# Designing a minibinder against the Eubacterium minor capsid protein

Target, the minor capsid protein from Eubacterium: MENDLIAYIAEHVPALKDKIKPVYTSELEQPSMVYGTTPMTTGVVNQTQLNLKILAKDYDACKAMIDAVICALDMSSDMTYRLYRGIRFRATLAGGGEPVAPEAGGSEYFEATLYFIINWRKRNVTG

Starting binder: GGGGSDEEEDEESRESADDLALEALQKFPGDVDAAAQMLYRLYRNYAQKVKNDREELRLARRAYRYMMLALRRHAAAQQ

The predicted pose of the binder on its target:
């Protein structure tokens, strides 16, 4: 599930290909993205929160990456689930997306966090 | 079916409608009217987005009908 979602993002936001890491990275490559998931509900349709933290050198680069990720993932006005690899999913932007300046004495990156709610089911291969 | 156009597309539309109906009922447990309103708003927003595309509008209306049928079926099964 996570791997499928990350592969989907990398395919649709080429600037992030090979620059998406789980949970934490000490690498300071930019632009880059760190991801994490939190399960919310399980059932016939599973619901998972996807947290995406974007790292960029300046405000404009951060905003451009935010826009690209939202364009690739936000399905809030779509009447369909997307089939990708082993899952059927529908991603809805739930919040975030404001770049935060580096704190004093900290790293010199802009950060932004996007929150998506992923409604998903495992794809059945029998038909 | 196996054609690869109308029948395959229709089956995917029914499957998506089923997913969306379940999603709506899970978001508003015990409130079928709220779930119906969620699905109606989704349809209206999409229909406005594709209002200049006659074929997409026709498909959207069919998808909405499938969503309402699925909603009724799943709501009844909750008893």
């Amino acid at each position: 599930m996570e791997n499928d979602l990350i592969a989907y993002i990398a395919e649709h936001v080429p600037a992030l290909k090979d620059k998406i890491k789980p949970v934490y990275t000490s690498e300071l490559e930019q632009p880059s993205m760190v991801y994490g998931t939190t399960p919310m509900t399980t059932g016939v349709v599973n619901q998972t929160q996807l947290n995406l933290k974007i790292l960029a050198k300046d405000y404009d680069a951060c905003k451009a990456m935010i826009d690209a990720v939202i364009c690739a993932l936000d399905m809030s006005s779509d009447m369909t689930y997307r089939l990708y690899r082993g899952i059927r999913f529908r991603a809805t932007l739930a919040g975030g997306g404001e770049p935060v300046a580096p704190e004093a004495g900290g790293s010199e990156y802009f950060e932004a966090t996007l929150y998506f709610i992923i409604n998903w089911r495992k794809r059945n291969v029998t038909g | 079916g196996g054609g690869g156009s109308d029948e395959e597309e229709d089956e995917e539309s029914r499957e998506s409608a089923d997913d969306l109906a379940l999603e709506a009922l899970q978001k508003f447990p015990g409130d079928v009217d709220a779930a119906a309103q969620m699905l109606y708003r989704l349809y209206r927003n999409y229909a406005q987005k594709v209002k200049n595309d006659r074929e997409e509008l026709r498909l959207a209306r069919r998808a909405y009908r499938y969503m309402m049928l699925a909603l009724r079926r799943h709501a009844a099964a909750q008893q």

All structures and binding effects described here were predicted by computation, and none was measured experimentally.

## Helix 1 and its neighbours

The first variant changed binder Gln26, which hydrogen-bonded to the backbone of target Val45, to Ile. It was predicted to bind better. Ile26 rested against target Thr41 and Val45, suggesting that nonpolar contact was worth more here than the hydrogen bond. This variant became the parent sequence, the basis for further changes.

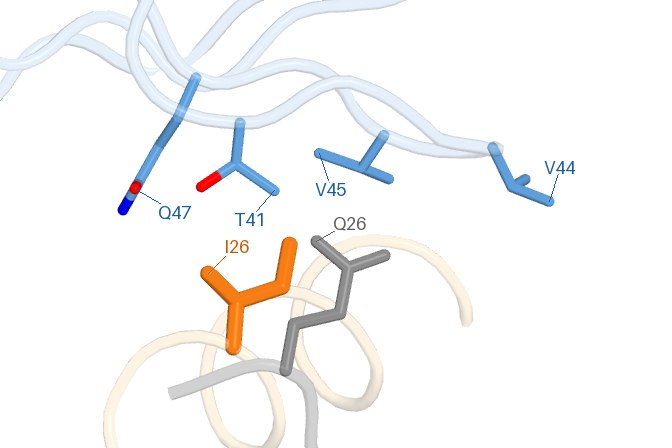
Gln26 to Ile beside target Thr41, Val44, Val45 and Gln47, with the old side chain gray, the new one orange and target residues blue. Here and below, any dashes link polar atoms that lie close in one sampled model; the text goes by what most predictions agree on, which may be fewer bonds.

Next came Glu12 to Thr, Leu22 to Glu and Tyr46 to Trp. On the target, Glu12 had grazed Leu83 and Arg88, Leu22 had covered Val44 and Val45, and Tyr46 had met Met79. Predicted binding was greatly reduced. Trp46 still reached Met79, but Glu22 lost Val44. Placing a charge beside valines may have been costly, though it was not tested alone.

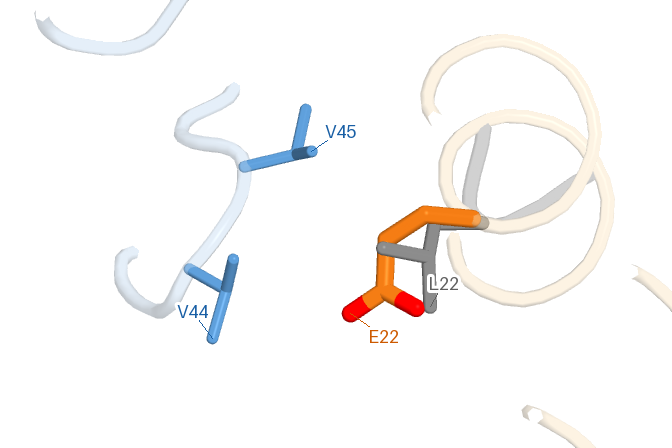
Leu22 to Glu, with target Val44 and Val45.

Another variant combined Glu12 to Asp, Asp19 to Val, Leu20 to Ala and Ala60 to Ile. Asp19 had touched target Val45 and Tyr81 and formed salt bridges with Arg88 and Arg121, Leu20 had contacted target Met79, Tyr81 and Arg90, and the other two were peripheral. It came out far behind in the prediction, with no reliable binding position. Shrinking Leu20 plausibly removed important packing.

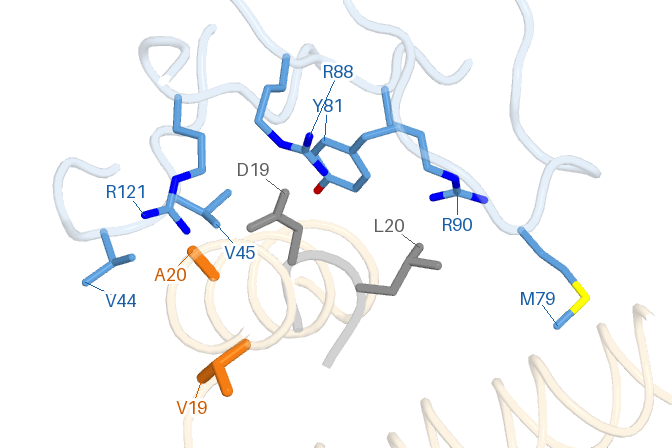
Asp19 to Val and Leu20 to Ala, overlaid on the parent's pose, with target Met79, Tyr81, Arg88 and Arg121.

Binder Leu20, lying against target Met79, Tyr81 and Arg90, was then changed alone to Phe. The modelled interaction got weaker. The ring added target Thr80, but binder Ser16 lost Thr80 and binder Leu42 lost Met79, as though the larger residue displaced its neighbours.

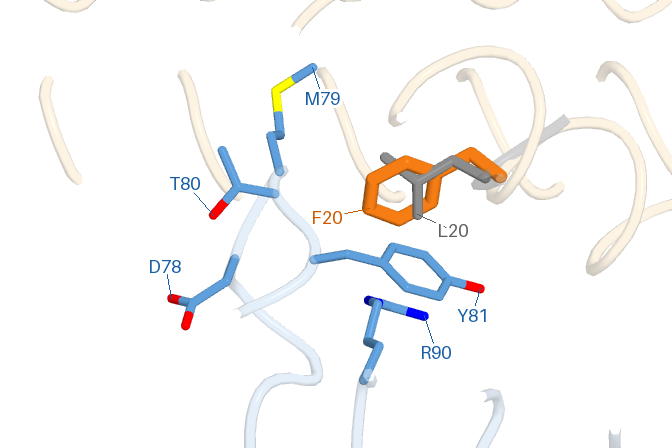
Leu20 to Phe, with target Met79, Thr80, Tyr81 and Arg90.

The same leucine was also changed to Gln. This variant was expected to be a much weaker binder and could not be placed confidently. Glutamine is similar in size, so its polarity was the likely problem.

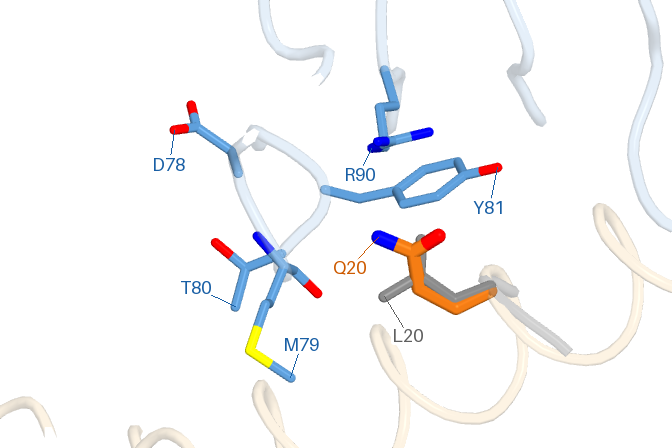
Leu20 to Gln, with target Met79, Thr80, Tyr81 and Arg90.

Binder Ile26, in contact with target Thr41 and Val45, was changed to Ser. Predicted binding was reduced. Serine made no lasting contact, supporting the idea that this patch preferred a larger, nonpolar group.

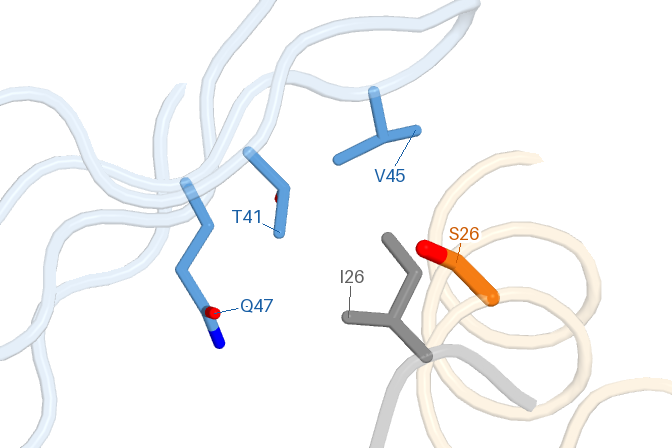
Ile26 to Ser, with target Thr41, Val45 and Gln47.

## The target's Met79 loop and nearby arginines

Glu12 to Gly, Ser16 to Leu, Tyr43 to Ile and Ala63 to Ile were made together. Ser16 had touched target Thr80 and hydrogen-bonded to the Tyr81 backbone, Tyr43 had leaned on target Met79, and Glu12 and Ala63 had made only glancing contacts. The variant was predicted to bind far worse. No dependable arrangement emerged, so contacts could not identify the cause.

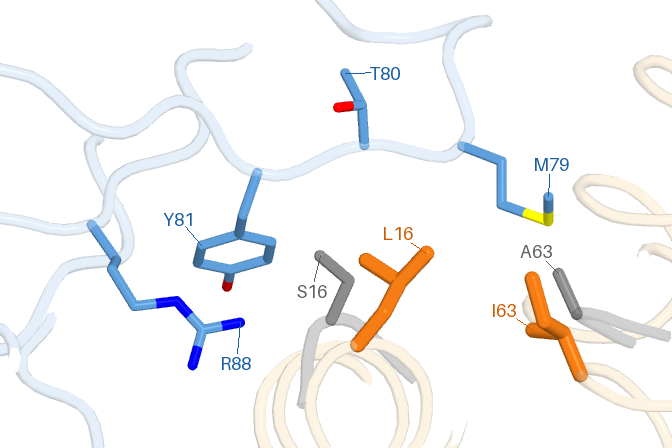
Ser16 to Leu and Ala63 to Ile, with target Met79, Thr80, Tyr81 and Arg88.

The following variant carried Asp19 to Leu, Lys27 to Asn and Ala63 to Gln. Asp19 had paired with target Arg88 and Arg121, Lys27 had lacked a stable partner, and Ala63 had brushed target Met79. The modelled interaction got stronger, and all three changes entered the parent sequence. Leu19 lay against target Val45, Tyr81 and both arginines, whose long side chains offer packing surface as well as charge. Asn27 hydrogen-bonded to target Gln47, Gln63 packed against Met79 and bonded to its backbone, and binder Glu15 moved its salt bridge from Arg88 to Arg121. Any of these could have contributed.

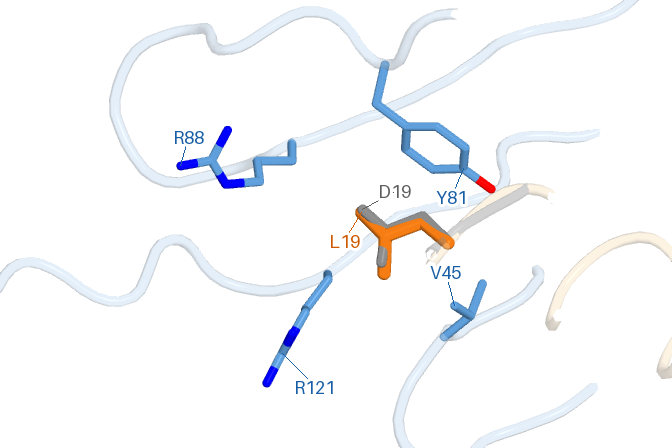
Asp19 to Leu, with target Val45, Tyr81, Arg88 and Arg121.

Leu20 to Phe was then combined with Glu23 to Lys, Tyr43 to Phe and Gln63 to Met. Glu23 had hydrogen-bonded to target Tyr81 and Asn119 and formed a salt bridge with Arg90, while the others had touched target Met79. Predicted binding fell sharply, leaving the binder's placement uncertain. Reversing the charge beside Arg90 was a likely contributor.

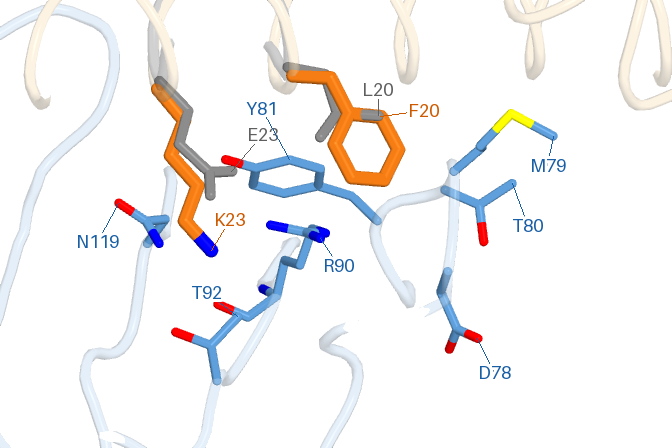
Leu20 to Phe and Glu23 to Lys, overlaid on the parent's pose, with target Met79, Tyr81, Arg90 and Asn119.

Leu20, still against target Met79, Tyr81 and Arg90, was changed to Phe alone in this parent sequence. The variant came out behind in the prediction. Phe20 again gained target Thr80 while binder Ser16 lost it, and binder Leu42 lost target Asp78, again suggesting crowding.

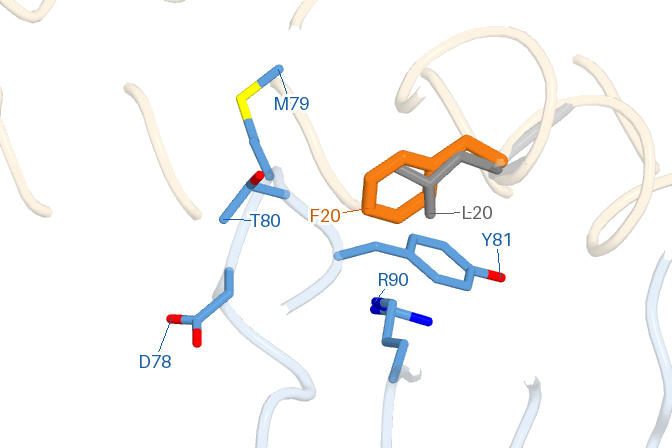
Leu20 to Phe, with target Asp78, Met79, Thr80, Tyr81 and Arg90.

Binder Leu22, which spanned target Val44 and Val45, was changed to Trp. Predicted binding was essentially unchanged, and Leu22 stayed. Tryptophan contacted only Val44, so its extra bulk apparently added nothing.

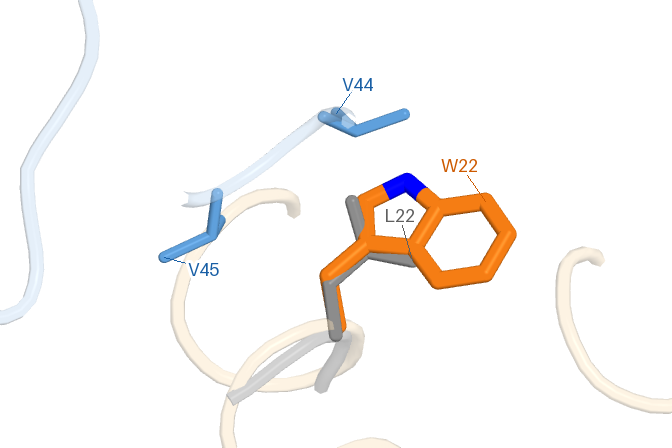
Leu22 to Trp, with target Val44 and Val45.

Glu15 to Val, Ser16 to Ala and Lys49 to Ala followed. On the target, Glu15 had engaged Arg88 and Arg121, Ser16 had met Thr80 and Tyr81, and Lys49 had skimmed Ser77. The prediction was about level, so the parent sequence was retained. Val15 kept Arg88 and Ala16 kept Thr80, suggesting that the lost salt bridge and hydrogen bond were dispensable in this setting.

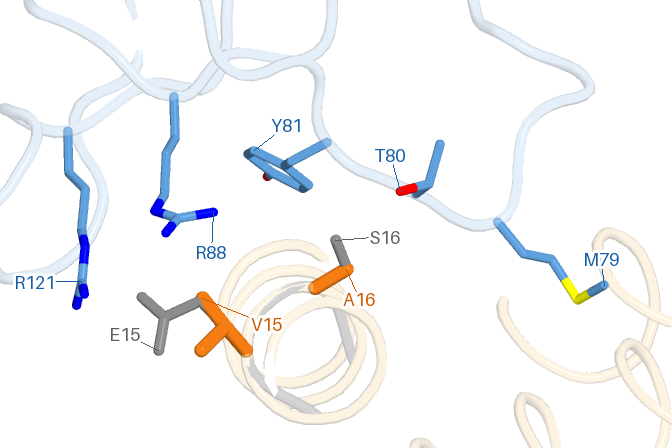
Ser16 to Ala and Glu15 to Val, with target Thr80, Tyr81, Arg88 and Arg121.

The next variant joined Glu15 to Leu, Ser16 to Asn, Leu20 to Phe and Asn45 to Arg. The first three old residues had contacted the target's Met79 loop or arginines, whereas binder Asn45 had no regular partner. Predicted binding was improved, and all four changes were carried forward.

Leu15 rested on target Arg88, and Asn16 hydrogen-bonded to the backbones of target Met79 and Tyr81. Arg45 bonded to the backbone of target Ser76, despite lying near the like-charged Arg90. Binder Lys49 regained a salt bridge with target Asp78, although Gln63 lost its hydrogen bond and some packing disappeared elsewhere. Unlike serine, Asn16 kept target Thr80 alongside Phe20, which may explain why the ring was now accommodated. A change that is unfavorable alone can thus belong to a favorable combination.

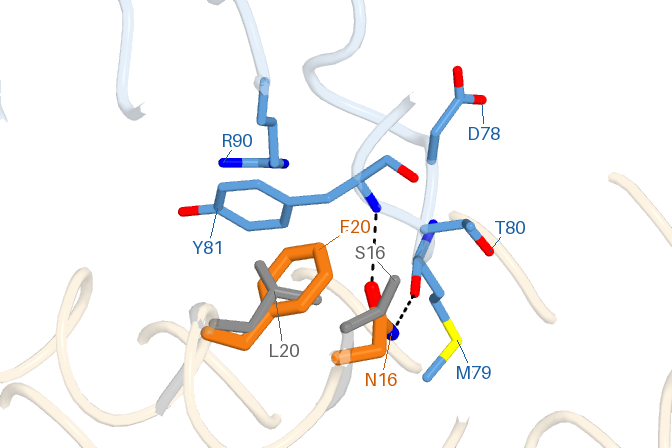
Leu20 to Phe and Ser16 to Asn, with target Met79, Thr80, Tyr81 and Arg90.

## Packing around target Met79, Tyr81 and Arg88

Binder Tyr43, which bordered target Met79, was changed to Phe. The modelled interaction stayed about the same, and Tyr43 was kept. Phenylalanine preserved the contact, implying that the hydroxyl contributed little.

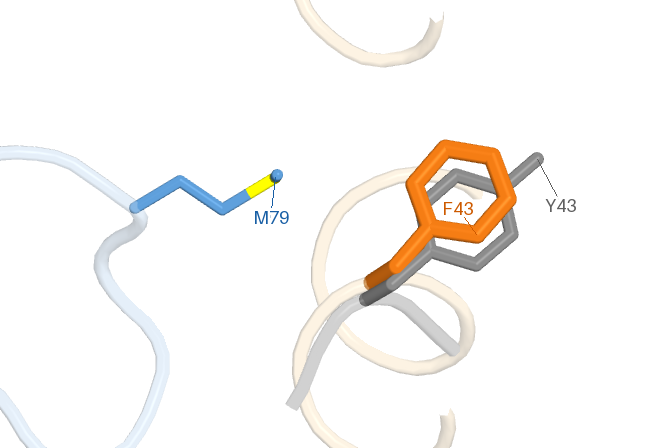
Tyr43 to Phe, with target Met79.

Binder Leu15, lying along target Arg88, was changed to Ala. This variant was predicted to bind worse. Alanine held no consistent contact, probably because it was too short to pack there as Glu, Val and Leu had.

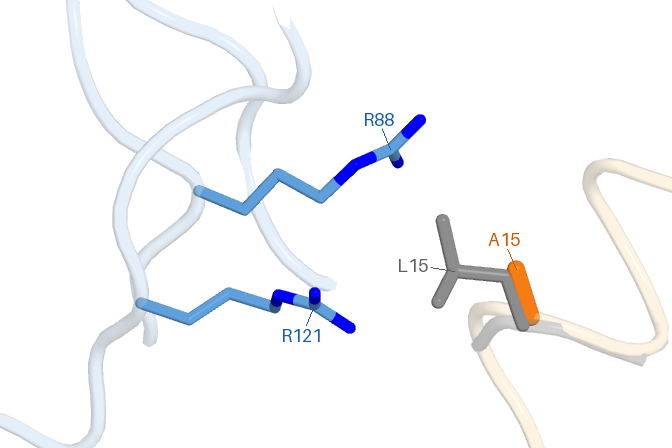
Leu15 to Ala, with target Arg88 and Arg121.

Asn16 to Met, Phe20 to Ile, Leu42 to Ile and Gln63 to Met altered four residues that contacted target Met79. The result was expected to be a far weaker binder. Ile20 and Met63 kept their partners, but Met16 lacked the backbone hydrogen bonds, Ile42 scarcely reached the target, and binder Leu15 and Leu19 lost target Arg88. The cost was probably spread over several sites.

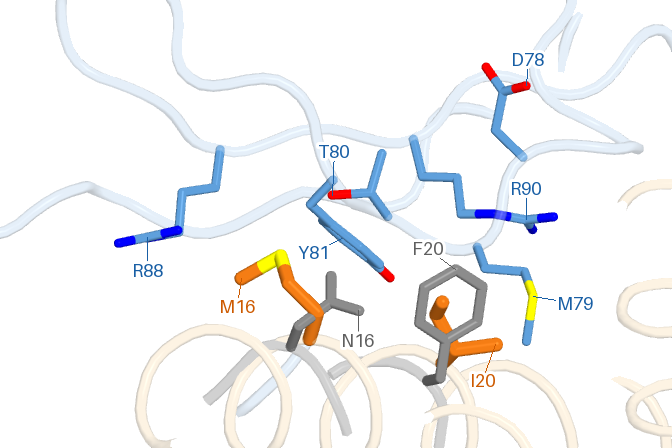
Phe20 to Ile and Asn16 to Met, with target Met79, Thr80, Tyr81, Arg88 and Arg90.

Leu15 to Met, Phe20 to Asp and Tyr43 to Arg replaced one partner of target Arg88 and two of target Met79. Predicted binding dropped steeply, and no trustworthy complex was obtained. Surrounding a methionine with charges instead of rings was probably unfavorable.

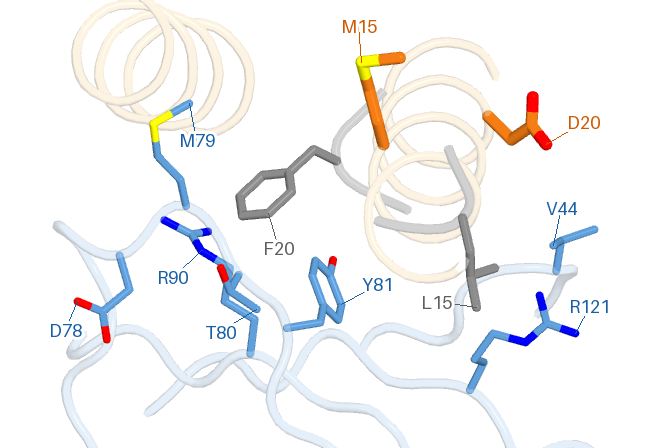
Phe20 to Asp and Leu15 to Met, overlaid on the parent's pose, with target Met79, Tyr81, Arg90 and Arg121.

Another variant carried Leu15 to Asp, Glu23 to Tyr and Met67 to Phe. On the target, Leu15 had touched Arg88, Glu23 had linked Tyr81, Arg90 and Asn119, and Met67 had met Met79. The modelled interaction got much weaker. Asp15 formed salt bridges with target Arg88 and Arg121, Tyr23 bonded to the backbones of target Asn46 and Trp120, and Phe67 kept Met79. However, the Arg90 salt bridge vanished, binder Leu22 left both target valines, and Ile26 lost target Thr41. These losses apparently outweighed the new bonds.

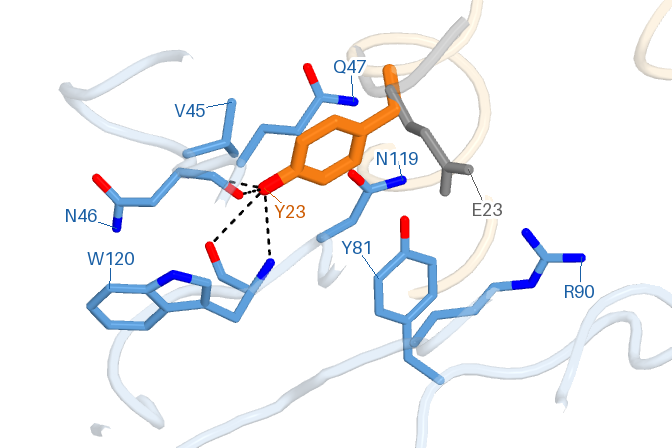
Glu23 to Tyr, with target Asn46, Tyr81, Arg90, Asn119 and Trp120.

Leu19 to Trp, Phe20 to Arg, Leu42 to Asp and Gln63 to Val were also combined. Leu19 had contacted target Tyr81, Arg88 and Arg121, and the others had flanked target Met79. The variant came out far behind in the prediction, without a credible binding geometry. Charges at two packing positions, and perhaps the bulk of Trp19, may have been responsible.

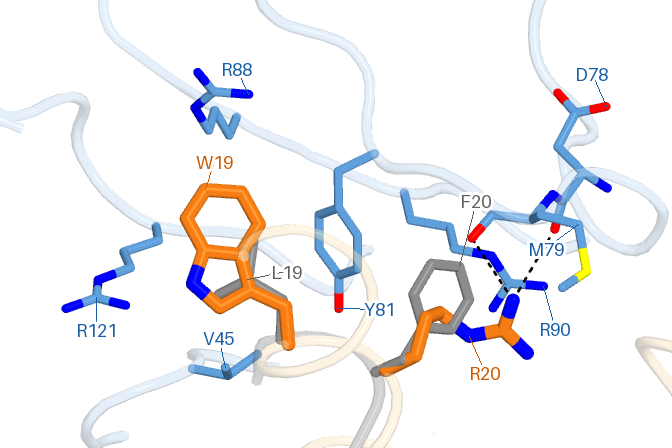
Phe20 to Arg and Leu19 to Trp, with target Met79, Tyr81, Arg88, Arg90 and Arg121.

## The interface as a whole

The best design carried Leu15, Asn16, Leu19, Phe20, Ile26, Asn27, Arg45 and Gln63. It was predicted to bind far better than the starting binder, with a confidently modelled interface.

Final binder: GGGGSDEEEDEESRLNADLFALEALINFPGDVDAAAQMLYRLYRRYAQKVKNDREELRLARRQYRYMMLALRRHAAAQQ

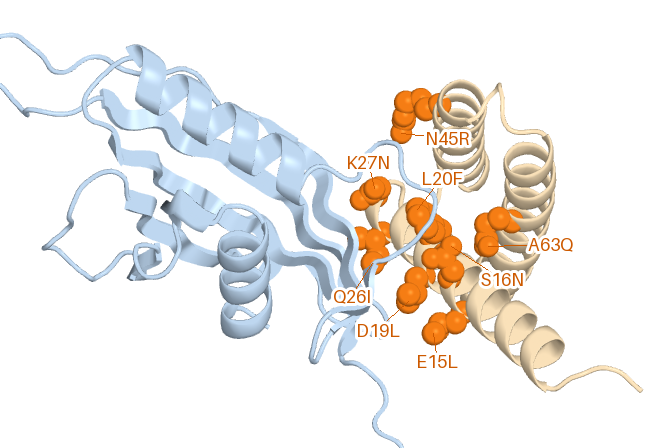
The final complex, with the target pale blue, the binder pale orange and side chains that differ from the start as orange spheres.

The predictions favored a largely nonpolar face on helix 1: Leu15 and Leu19 against target Arg88, a sizeable hydrophobic residue at 20 against target Met79 and Tyr81, and Leu22 and Ile26 over the target's valines. Phe20 was favored only in the combination that included Asn16. Binder Leu42, Tyr43, Tyr46, Gln63 and Met67 completed the packing around target Met79.

The favored polar residues had specific target partners: Asn16 and Arg45 with the loop backbone, Glu23 with Tyr81, Arg90 and Asn119, and Asn27 with Gln47, although none was tested alone. The predictions disfavored small residues at binder positions 15 and 26 and a polar one at 20. On the less direct evidence of combined changes, they also argued against replacing Glu23 or placing charges at 20, 22, 42 and 43.